Q: What surface of the target does this nanobody cover?

A: It covers a helical patch of fumarase E from Shigella flexneri, where aromatic and aliphatic side chains lie among polar and charged ones. Every structure and every shift in binding described here is computed, and none has been measured.

Q: The target sequence is: MATLTEDDVLEQLDAQDNLFSFMKTAHSILLQGIRQFLPSLFVDNDEEIVEYAVKPLLAQSGPLDDIDVALRLIYALGKMDKWLYADITHFSQYWHYLNEQDETPGFADDITWDFISNVNSITRNATLYDALKAMKFADFAVWSEARFSGMVKTALTLAVTTTLKELTP

The starting nanobody is: QVQLQESGGGLVQPGGSLRLSCAASGFIVAFVETSWVRQAPGEGREWVSSITPPEGTTYYADSVKGRFTIARDNVKNTLYLLMDSLKSDDTAVYYCARDRTDGDPDELAYWGQGTQVTVSS

The predicted pose of the binder on its target:
């Protein structure tokens, strides 16, 4: 798979029916996006440099195969805005947390709300974020876990696609 | 349920050091702004330090800059306050706090029970 398309991303994320599988998929997608971006940091027109220096750096199990290391490099080189760095870091933090739990939260759980309330691509979209807050804190008679979970999944999906758009050269 | 439990206070001489801990449950410390606040005898509560999500930017009151360090351990879900060069003016009950959930009009900030720090010769 040479390049992620928005349609591919939307299809993959829509297929996930729980937070754990969604965040696992989102992490994989974001890692692919970072790996797609990383070559743009390096010389690509010198076969010797590419073969002996660039490819080993980008190889599986290489030094930049760790999303946190790769992010730090991109940010340190001034190639990524702070808000984007923070969002990808935040997604990576939540995935690592979820991967260590025996019992994992769902889309509608308070821990997930704490997460999304500090995702810049969500909170900067005022129309989306205001709608999420209105449903999260709606009167008990109006509130629906299924509806809120669907809204959260949609918001997280938009955060992933927004992030990938910013990673495309 | 959000709960915060402070520990690590005690009696220390001026110039000494202490490490305060705040064990958190019901939320993830890396996902919300958390703070240390202190209250000296007969005084109001004074903000000491905060750490913000997700990147962990730290902020300090002028009275503690260069002497105190706020930190968090995401594995243990614990907030710390490392206090060096302690002075008698630092004597207080120290509280760990987390911000209220954004958008909840009825929610109040959460506080622990506090831990006593006494700096005395």
């Amino acid at each position: 798979m040479a390049t992620l398309t928005e349609d591919d991303v939307l299809e993959q994320l829509d297929a996930q029916d729980n937070l754990f599988s969604f965040m696992k998929t989102a992490h994989s997608i974001l890692l692919q996006g970072i790996r797609q971006f990383l070559p743009s940091l390096f010389v690509d027109n010198d076969e010797e440099i590419v073969e002996y220096a660039v490819k080993p750096l980008l190889a599986q199990s290489g030094p930049l195969d760790d999303i946190d290391v790769a992010l730090r490099l991109i940010y340190a080189l001034g190639k990524m805005d702070k808000w984007l760095y923070a969002d990808i870091t935040h997604f990576s933090q939540y995935w690592h947390y979820l991967n260590e739990q025996d019992e994992t939260p769902g889309f509608a759980d308070d821990i997930t709300w704490d997460f999304i309330s500090n995702v810049n691509s969500i909170t900067r979209n005022a129309t989306l974020y205001d709608a999420l807050k209105a449903m999260k804190f709606a009167d008990f008679a109006v509130w629906s876990e299924a509806r809120f979970s669907g809204m959260v999944k949609t918001a997280l999906t938009l955060a992933v696609t927004t992030t990938l758009k910013e990673l495309t050269p | 349920q959000v709960q915060l439990q402070e520990s690590g206070g005690g009696l220390v001489q001026p110039g000494g050091s202490l490490r305060l801990s705040c064990a958190a449950s019901g939320f993830i410390v890396a996902f919300v702004e958390t703070s240390w606040v202190r209250q000296a005898p007969g005084e109001g509560r004074e903000w000491v330090s905060s750490i913000t999500p997700p990147e962990g930017t730290t902020y300090y009151a002028d009275s503690v800059k260069g002497r105190f360090t706020i930190a968090r351990d995401n594995v243990k879900n614990t907030l710390y306050l490392l206090m060096d060069s302690l002075k008698s003016d630092d004597t207080a009950v120290y509280y760990c706090a987390r911000d209220r959930t954004d958008g909840d009009p009825d929610e109040l900030a959460y506080w622990g029970q506090g831990t006593q720090v006494t700096v005395s010769s």

Numbering runs sequentially along each chain, with no antibody scheme. What does the binder mutation set F31L+E55W+D102M+G103M do?

A: In CDR1, binder Phe31 nestles among target His90, Tyr94, Ile111, Asp114 and Phe115, with a backbone hydrogen bond to Asn118. In CDR2, Glu55 forms a salt bridge with target Lys82. In CDR3, Asp102 hydrogen-bonds to target Trp113 and Tyr129, while Gly103 grazes target Lys133 and Phe137. Predicted affinity falls sharply. No reliable bound arrangement emerges, so contacts cannot explain why.

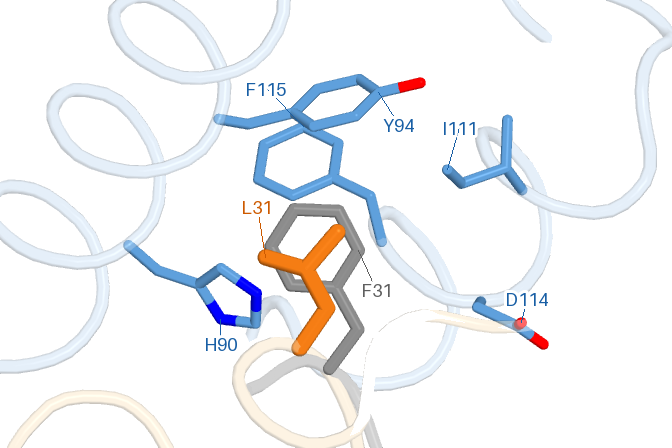
F31L is shown with the old side chain gray, the new one orange, and target His90, Tyr94, Ile111, Asp114 and Phe115 blue. The close-ups each come from a single predicted structure, whose polar contacts are dashed; the text counts only contacts that most of the models share.

Q: What about F31V+P53H?

A: Besides Phe31, this changes binder Pro53, which rests on target Asn118. The candidate is predicted to bind far more weakly. Its placement is uncertain, and neither mutation can be blamed alone.

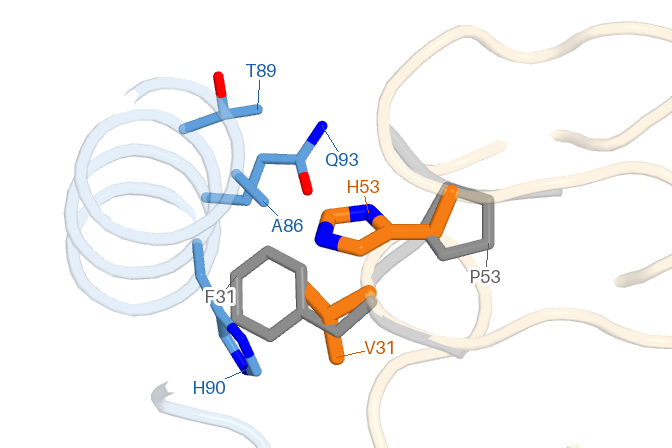
F31V+P53H is shown with the binders superimposed, near target Ala86, Thr89, His90 and Gln93.

Q: And I28A+F31L+D99S+E107I?

A: Binder Ile28 lies against target Tyr97 and Ile111, sharing the latter with Phe31. Binder Asp99 and Glu107 make no lasting contact. The set is expected to reduce affinity. Ala28 loses target Ile111 and Leu31 loses target Asp114, so thinner CDR1 packing may contribute, although contacts shift in the other loops too.

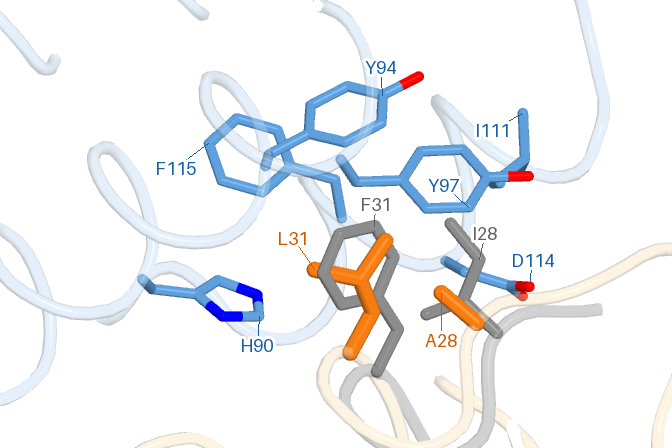
I28A+F31L appears among target His90, Tyr94, Tyr97, Ile111 and Phe115.

Q: How does F31L+G103P fare?

A: It replaces the binder's well-packed Phe31 and lightly touching Gly103, and predicted affinity falls steeply. Proline could restrict the CDR3 backbone, but there is no dependable complex to support that idea.

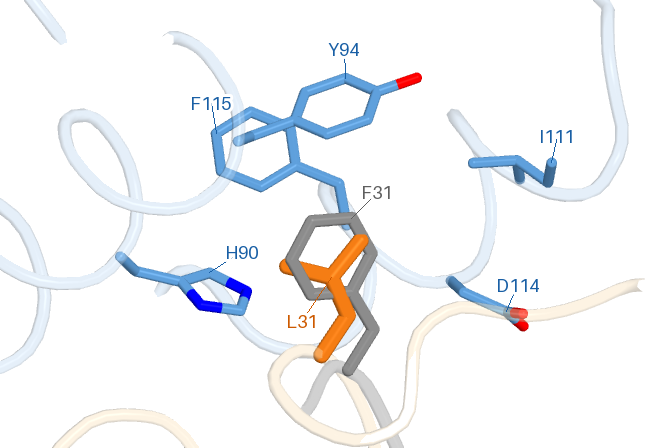
F31L is drawn with target His90, Tyr94, Ile111, Asp114 and Phe115.

Q: What happens with V32I+P53Q+T57Y+G103W?

A: Binder Val32 and Pro53 touch target Asp114 and Asn118 respectively, while Thr57 skims target Lys82 and Gly103 skims target Lys133 and Phe137. Much weaker binding is predicted. All four residues grow, so crowding is plausible, but the binder's position is unresolved.

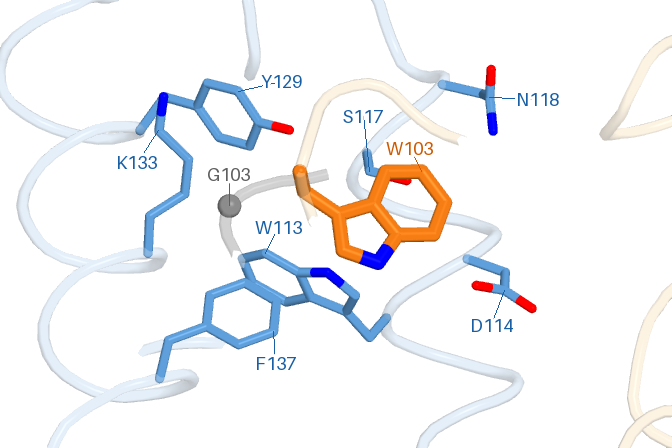
G103W is shown near target Trp113, Tyr129, Lys133 and Phe137.

Q: And I28F+P54L?

A: Binder Ile28 contacts target Tyr97 and Ile111, and Pro54 sits on target Ala86 and His90. Predicted affinity falls. Both replacements keep those partners, and Leu54 adds target Thr89, but binder Phe31 and Glu55 lose packing against target Ile111 and Lys82. The added bulk may unseat neighbouring residues.

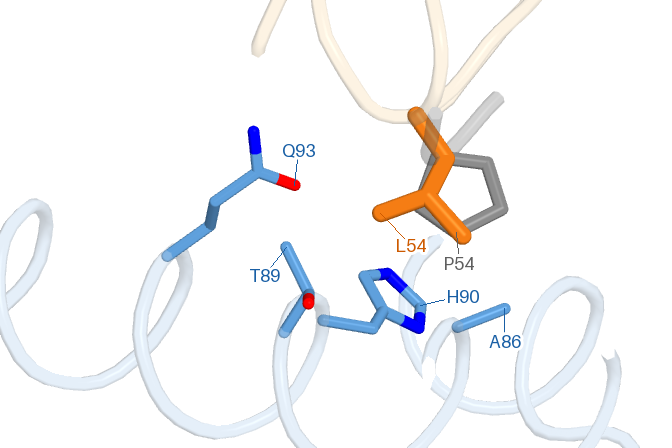
P54L appears beside target Ala86, Thr89, His90 and Gln93.

Q: What does P54N+T57Y do?

A: It changes that same proline and binder Thr57, at the fringe of target Lys82. This probably reduces predicted affinity. Asn54 hydrogen-bonds to target His90 and Asn118, and Tyr57 to target Lys82, yet binder Phe31 and Pro53 lose packing. Interface hydrogen bonds replace bonds to water, so they may not repay that loss.

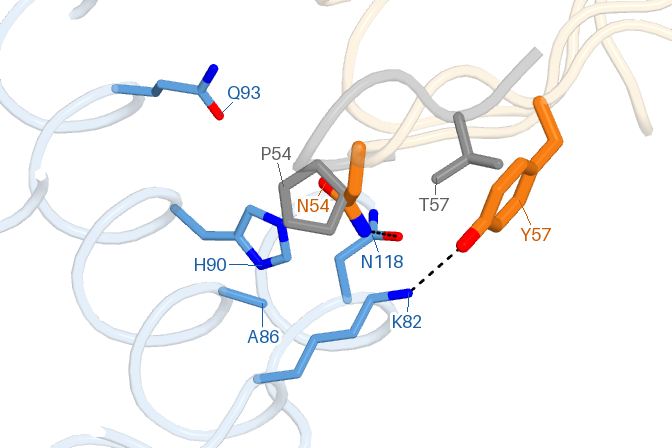
P54N+T57Y is drawn with target Lys82, Ala86, His90, Gln93 and Asn118.

Q: How about I28A+F31L+D102T+G103E?

A: This alters the binder's CDR1 pair around target Ile111, plus its hydrogen-bonding Asp102 and adjacent Gly103. The candidate is predicted to bind more weakly. Thr102 leans on target Trp113 and Phe137, and Glu103 pairs with target Lys133. These gains apparently fail to offset reduced CDR1 and CDR2 packing and the loss of Asp102's hydrogen bonds.

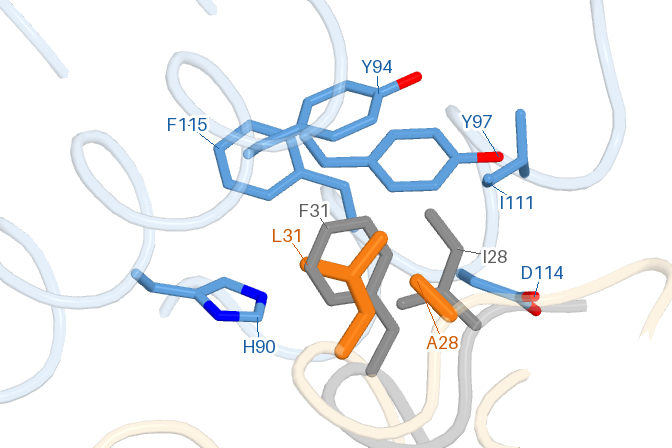
I28A+F31L is shown against target Tyr94, Tyr97, Ile111, Asp114 and Phe115.

Q: And I28A+F31L+D99A+D102T?

A: The same CDR1 pair and Asp102 change, now with the binder's noncontacting Asp99. Predicted affinity falls. Thr102 keeps the hydrogen bond to target Tyr129, but neither Ala28 nor Leu31 reaches target Ile111. Uncovering that hydrophobic residue may be costly here.

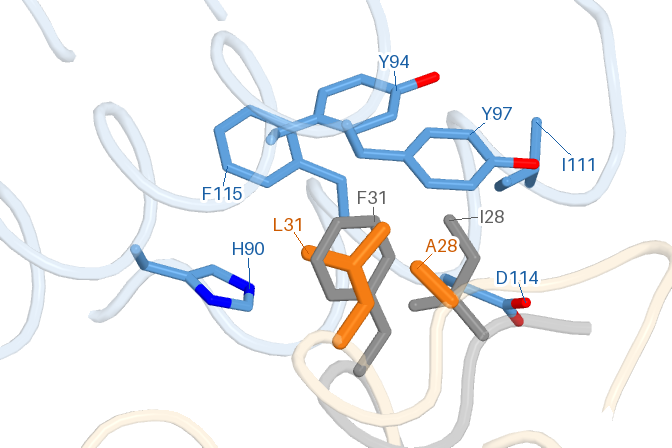
I28A+F31L appears with target His90, Tyr94, Tyr97 and Ile111.

Q: What comes of E55L+D102T?

A: In the starting design, still the current lead, Glu55 pairs with target Lys82, and Asp102 bonds to target Trp113 and Tyr129. Predicted affinity rises, and this becomes the current lead. Leu55 gives up the salt bridge but lies across target Lys82, Tyr85, Ala86 and Thr89. Thr102 keeps the backbone hydrogen bond to target Trp113 and touches Ser117. Broad nonpolar packing may be worth more than the charge pair, though neither mutation is tested alone.

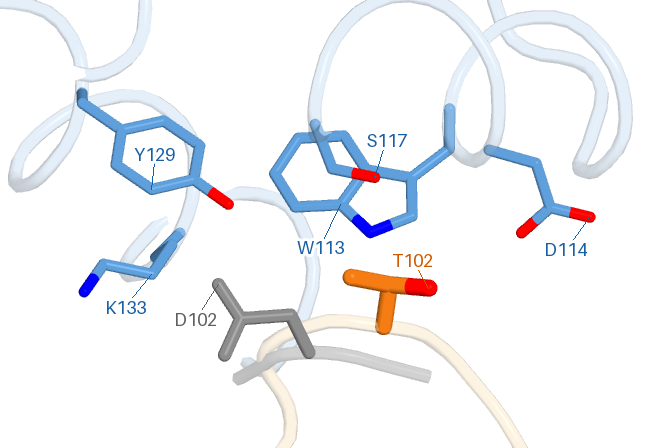
D102T is drawn with target Trp113, Asp114, Ser117, Tyr129 and Lys133.

Q: From there, what does A30F+F31L+T57D+G103L do?

A: Binder Phe31 fills its aromatic-rich site, whereas Ala30 only brushes target Gln93, Thr57 target Lys82, and Gly103 target Lys133 and Phe137. The candidate is predicted to bind more tightly, and all four mutations carry forward. Phe30 covers target Gln93 and Tyr97, and Asp57 restores a salt bridge to target Lys82. Leu31 retains target Tyr94, Ile111 and Phe115, while Leu103 finds no stable partner. The new ring and charge pair plausibly outweigh the packing lost at position 31.

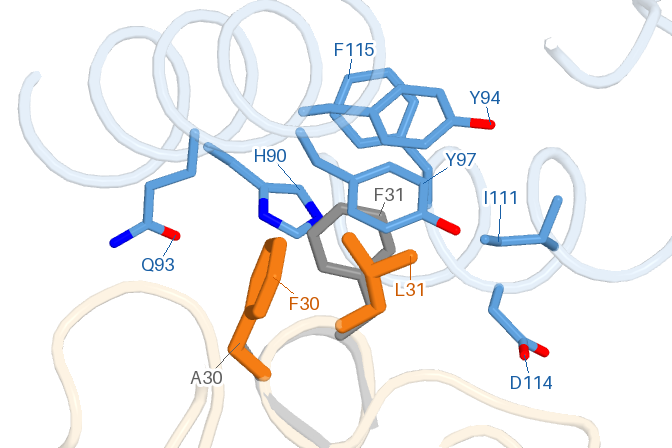
A30F+F31L is shown among target Gln93, Tyr94, Tyr97, Ile111 and Phe115.

Q: What about T34M+T101A?

A: Neither binder threonine consistently touches the target in the current lead. Predicted affinity is essentially unchanged, so the mutations are not kept. Their replacements also stay clear, which may explain the result despite some new contacts from binder Thr102 and Leu103.

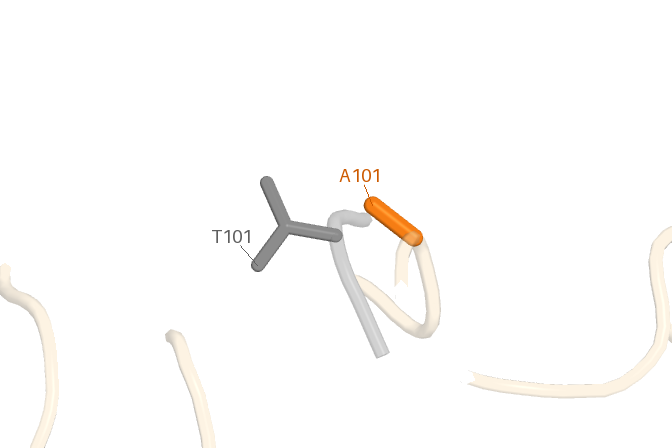
T101A is shown with no target residue near enough to draw.

Q: And F27Q+I28V+V32Y+P54L?

A: Binder Val32 presses on target Asp114, which Phe27 grazes. Ile28 meets target Tyr97 and Ile111, and Pro54 meets target Ala86, His90 and Gln93. The set is expected to reduce affinity greatly. No trustworthy complex results, leaving the cause open.

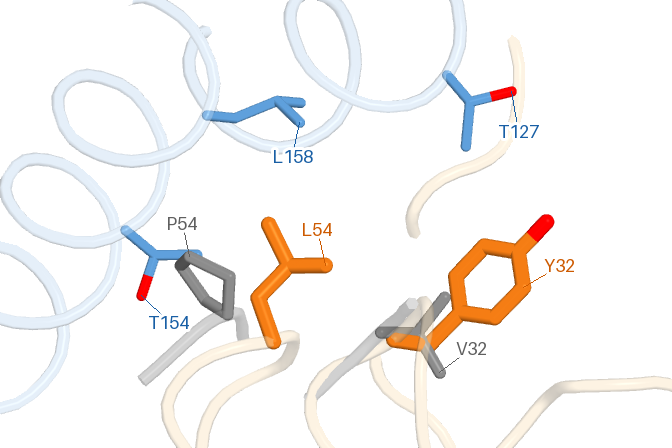
V32Y+P54L is shown with the binders superimposed, near target Thr127, Thr154 and Leu158.

Q: How does T52S+P105G fare?

A: Neither binder Thr52 nor Pro105 holds a contact with the target. Predicted affinity rises, making this the current lead. Ser52 and Gly105 make no lasting contact either, but binder Thr101 now settles against target Trp113, Lys133 and Phe137. Glycine may let CDR3 fit more closely, though the serine could also contribute.

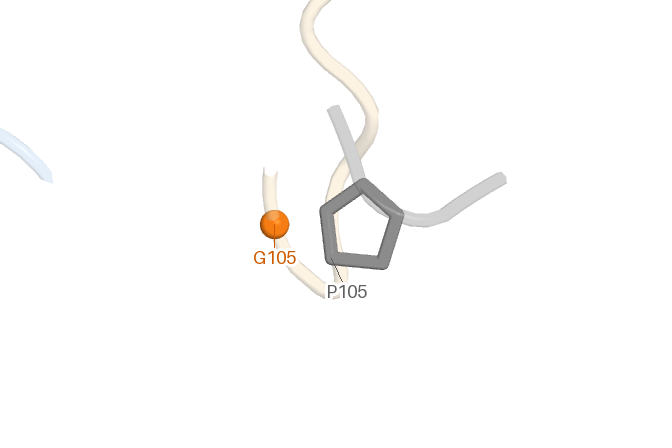
P105G appears with no target residue close enough to include.

Q: What happens with I28A+D99A+R100S+T101A?

A: Binder Ile28 touches target Tyr97 and Ile111, Thr101 has its new partners, and Asp99 and Arg100 have no regular ones. Predicted affinity holds about level, and the current lead stays. Ala28 only skims its partners and Ala101 keeps just target Trp113, while binder Phe30 gains target Tyr94. That ring may cushion the trimming.

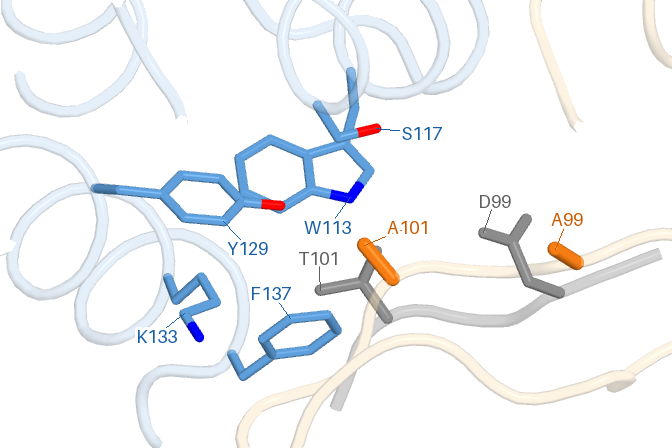
D99A+T101A is drawn near target Trp113, Ser117, Tyr129, Lys133 and Phe137.

Q: And F27L+F30H+T101L+L103Y?

A: Binder Phe27 grazes target Asp114, Phe30 covers target Gln93 and Tyr97, and Thr101 and Leu103 now share target Lys133 and Phe137. The candidate is predicted to bind far more weakly. Leu101 and Tyr103 still pack, but His30 scarcely reaches the target, Leu27 has no partner, and binder Ile28 loses target Tyr97 and Ile111. Loosening of CDR1 is a likely cause.

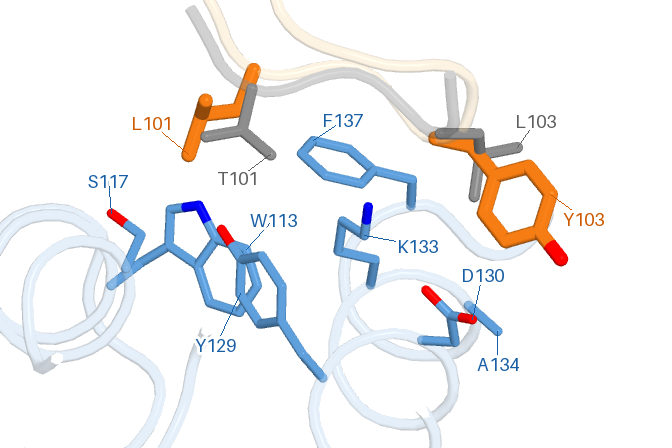
T101L+L103Y appears beside target Trp113, Lys133, Ala134 and Phe137.

Q: What does P53Q+P54Q do?

A: These binder prolines rest on target Asn118, Ala86 and His90, with a backbone hydrogen bond to Gln93. Predicted affinity falls sharply. The glutamines add hydrogen bonds to target Asn118 and His90, while binder Thr101 slips from target Trp113 and Phe137 toward Tyr129. Local contacts hardly explain such a drop, so the prolines may serve to hold the loop's shape.

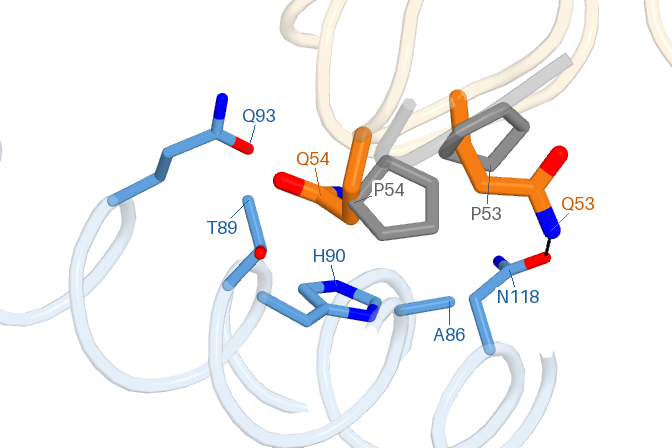
P53Q+P54Q is shown with target Ala86, Thr89, His90, Gln93 and Asn118.

Q: How about L31H+R98N?

A: Binder Leu31 sits among target Tyr94, Ile111, Asp114 and Phe115, and binder Arg98 forms a salt bridge with that aspartate. The pair is expected to reduce affinity. His31 keeps those contacts and hydrogen-bonds to target His90, but Asn98 loses touch. The missing salt bridge is a likely cost, and burying a polar ring may be another.

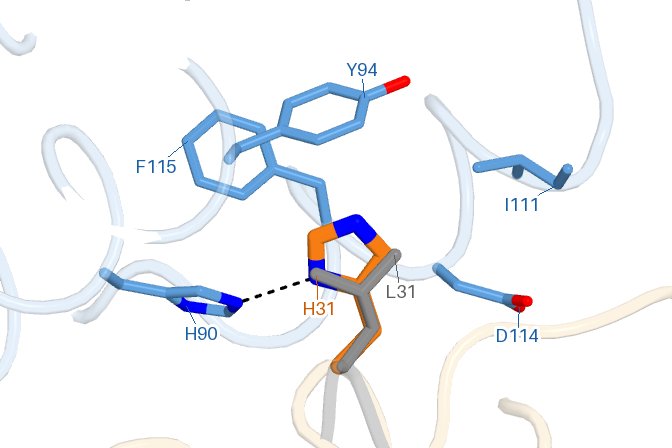
L31H is drawn among target His90, Tyr94, Ile111, Asp114 and Phe115.

Q: Which design comes out best overall?

A: The one carrying A30F+F31L+T52S+E55L+T57D+D102T+G103L+P105G. It is predicted to bind far more tightly than the start, with a confidently modelled interface.

Its sequence is: QVQLQESGGGLVQPGGSLRLSCAASGFIVFLVETSWVRQAPGEGREWVSSISPPLGDTYYADSVKGRFTIARDNVKNTLYLLMDSLKSDDTAVYYCARDRTTLDGDELAYWGQGTQVTVSS

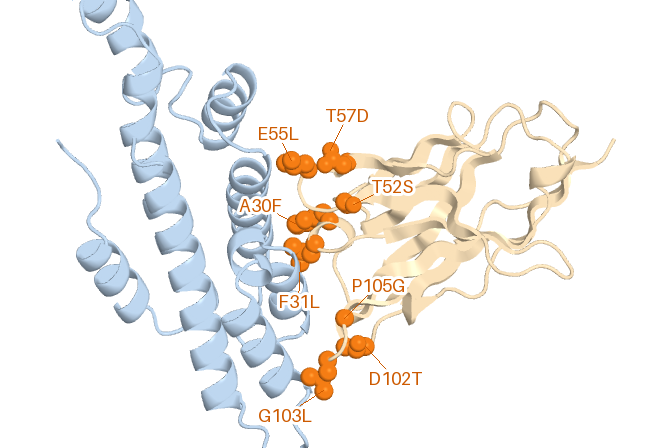
The whole final complex has the target in pale blue and the binder in pale orange, with side chains that differ from the start as orange spheres.

Q: What does this target want from a binder?

A: The predictions favor a hydrophobic CDR1, with an aromatic ring at position 30 over target Gln93 and Tyr97, and leucine or phenylalanine at 31 against target Tyr94, Ile111 and Phe115. In CDR2, they favor prolines at 53 and 54, a nonpolar side chain at 55 along target Tyr85 and Ala86, and an acid at 57 facing target Lys82. In CDR3, they favor Arg98 paired with target Asp114, and Thr101 and Leu103 packed around target Lys133 and Phe137, perhaps helped by Gly105. Binder positions 28 and 101 appear to tolerate trimming in this setting.

They argue against replacing the CDR2 prolines, enlarging binder Val32, removing the charge at 98, or trading packing for extra hydrogen bonds. Because the mutations come in groups, each single-position preference remains an inference.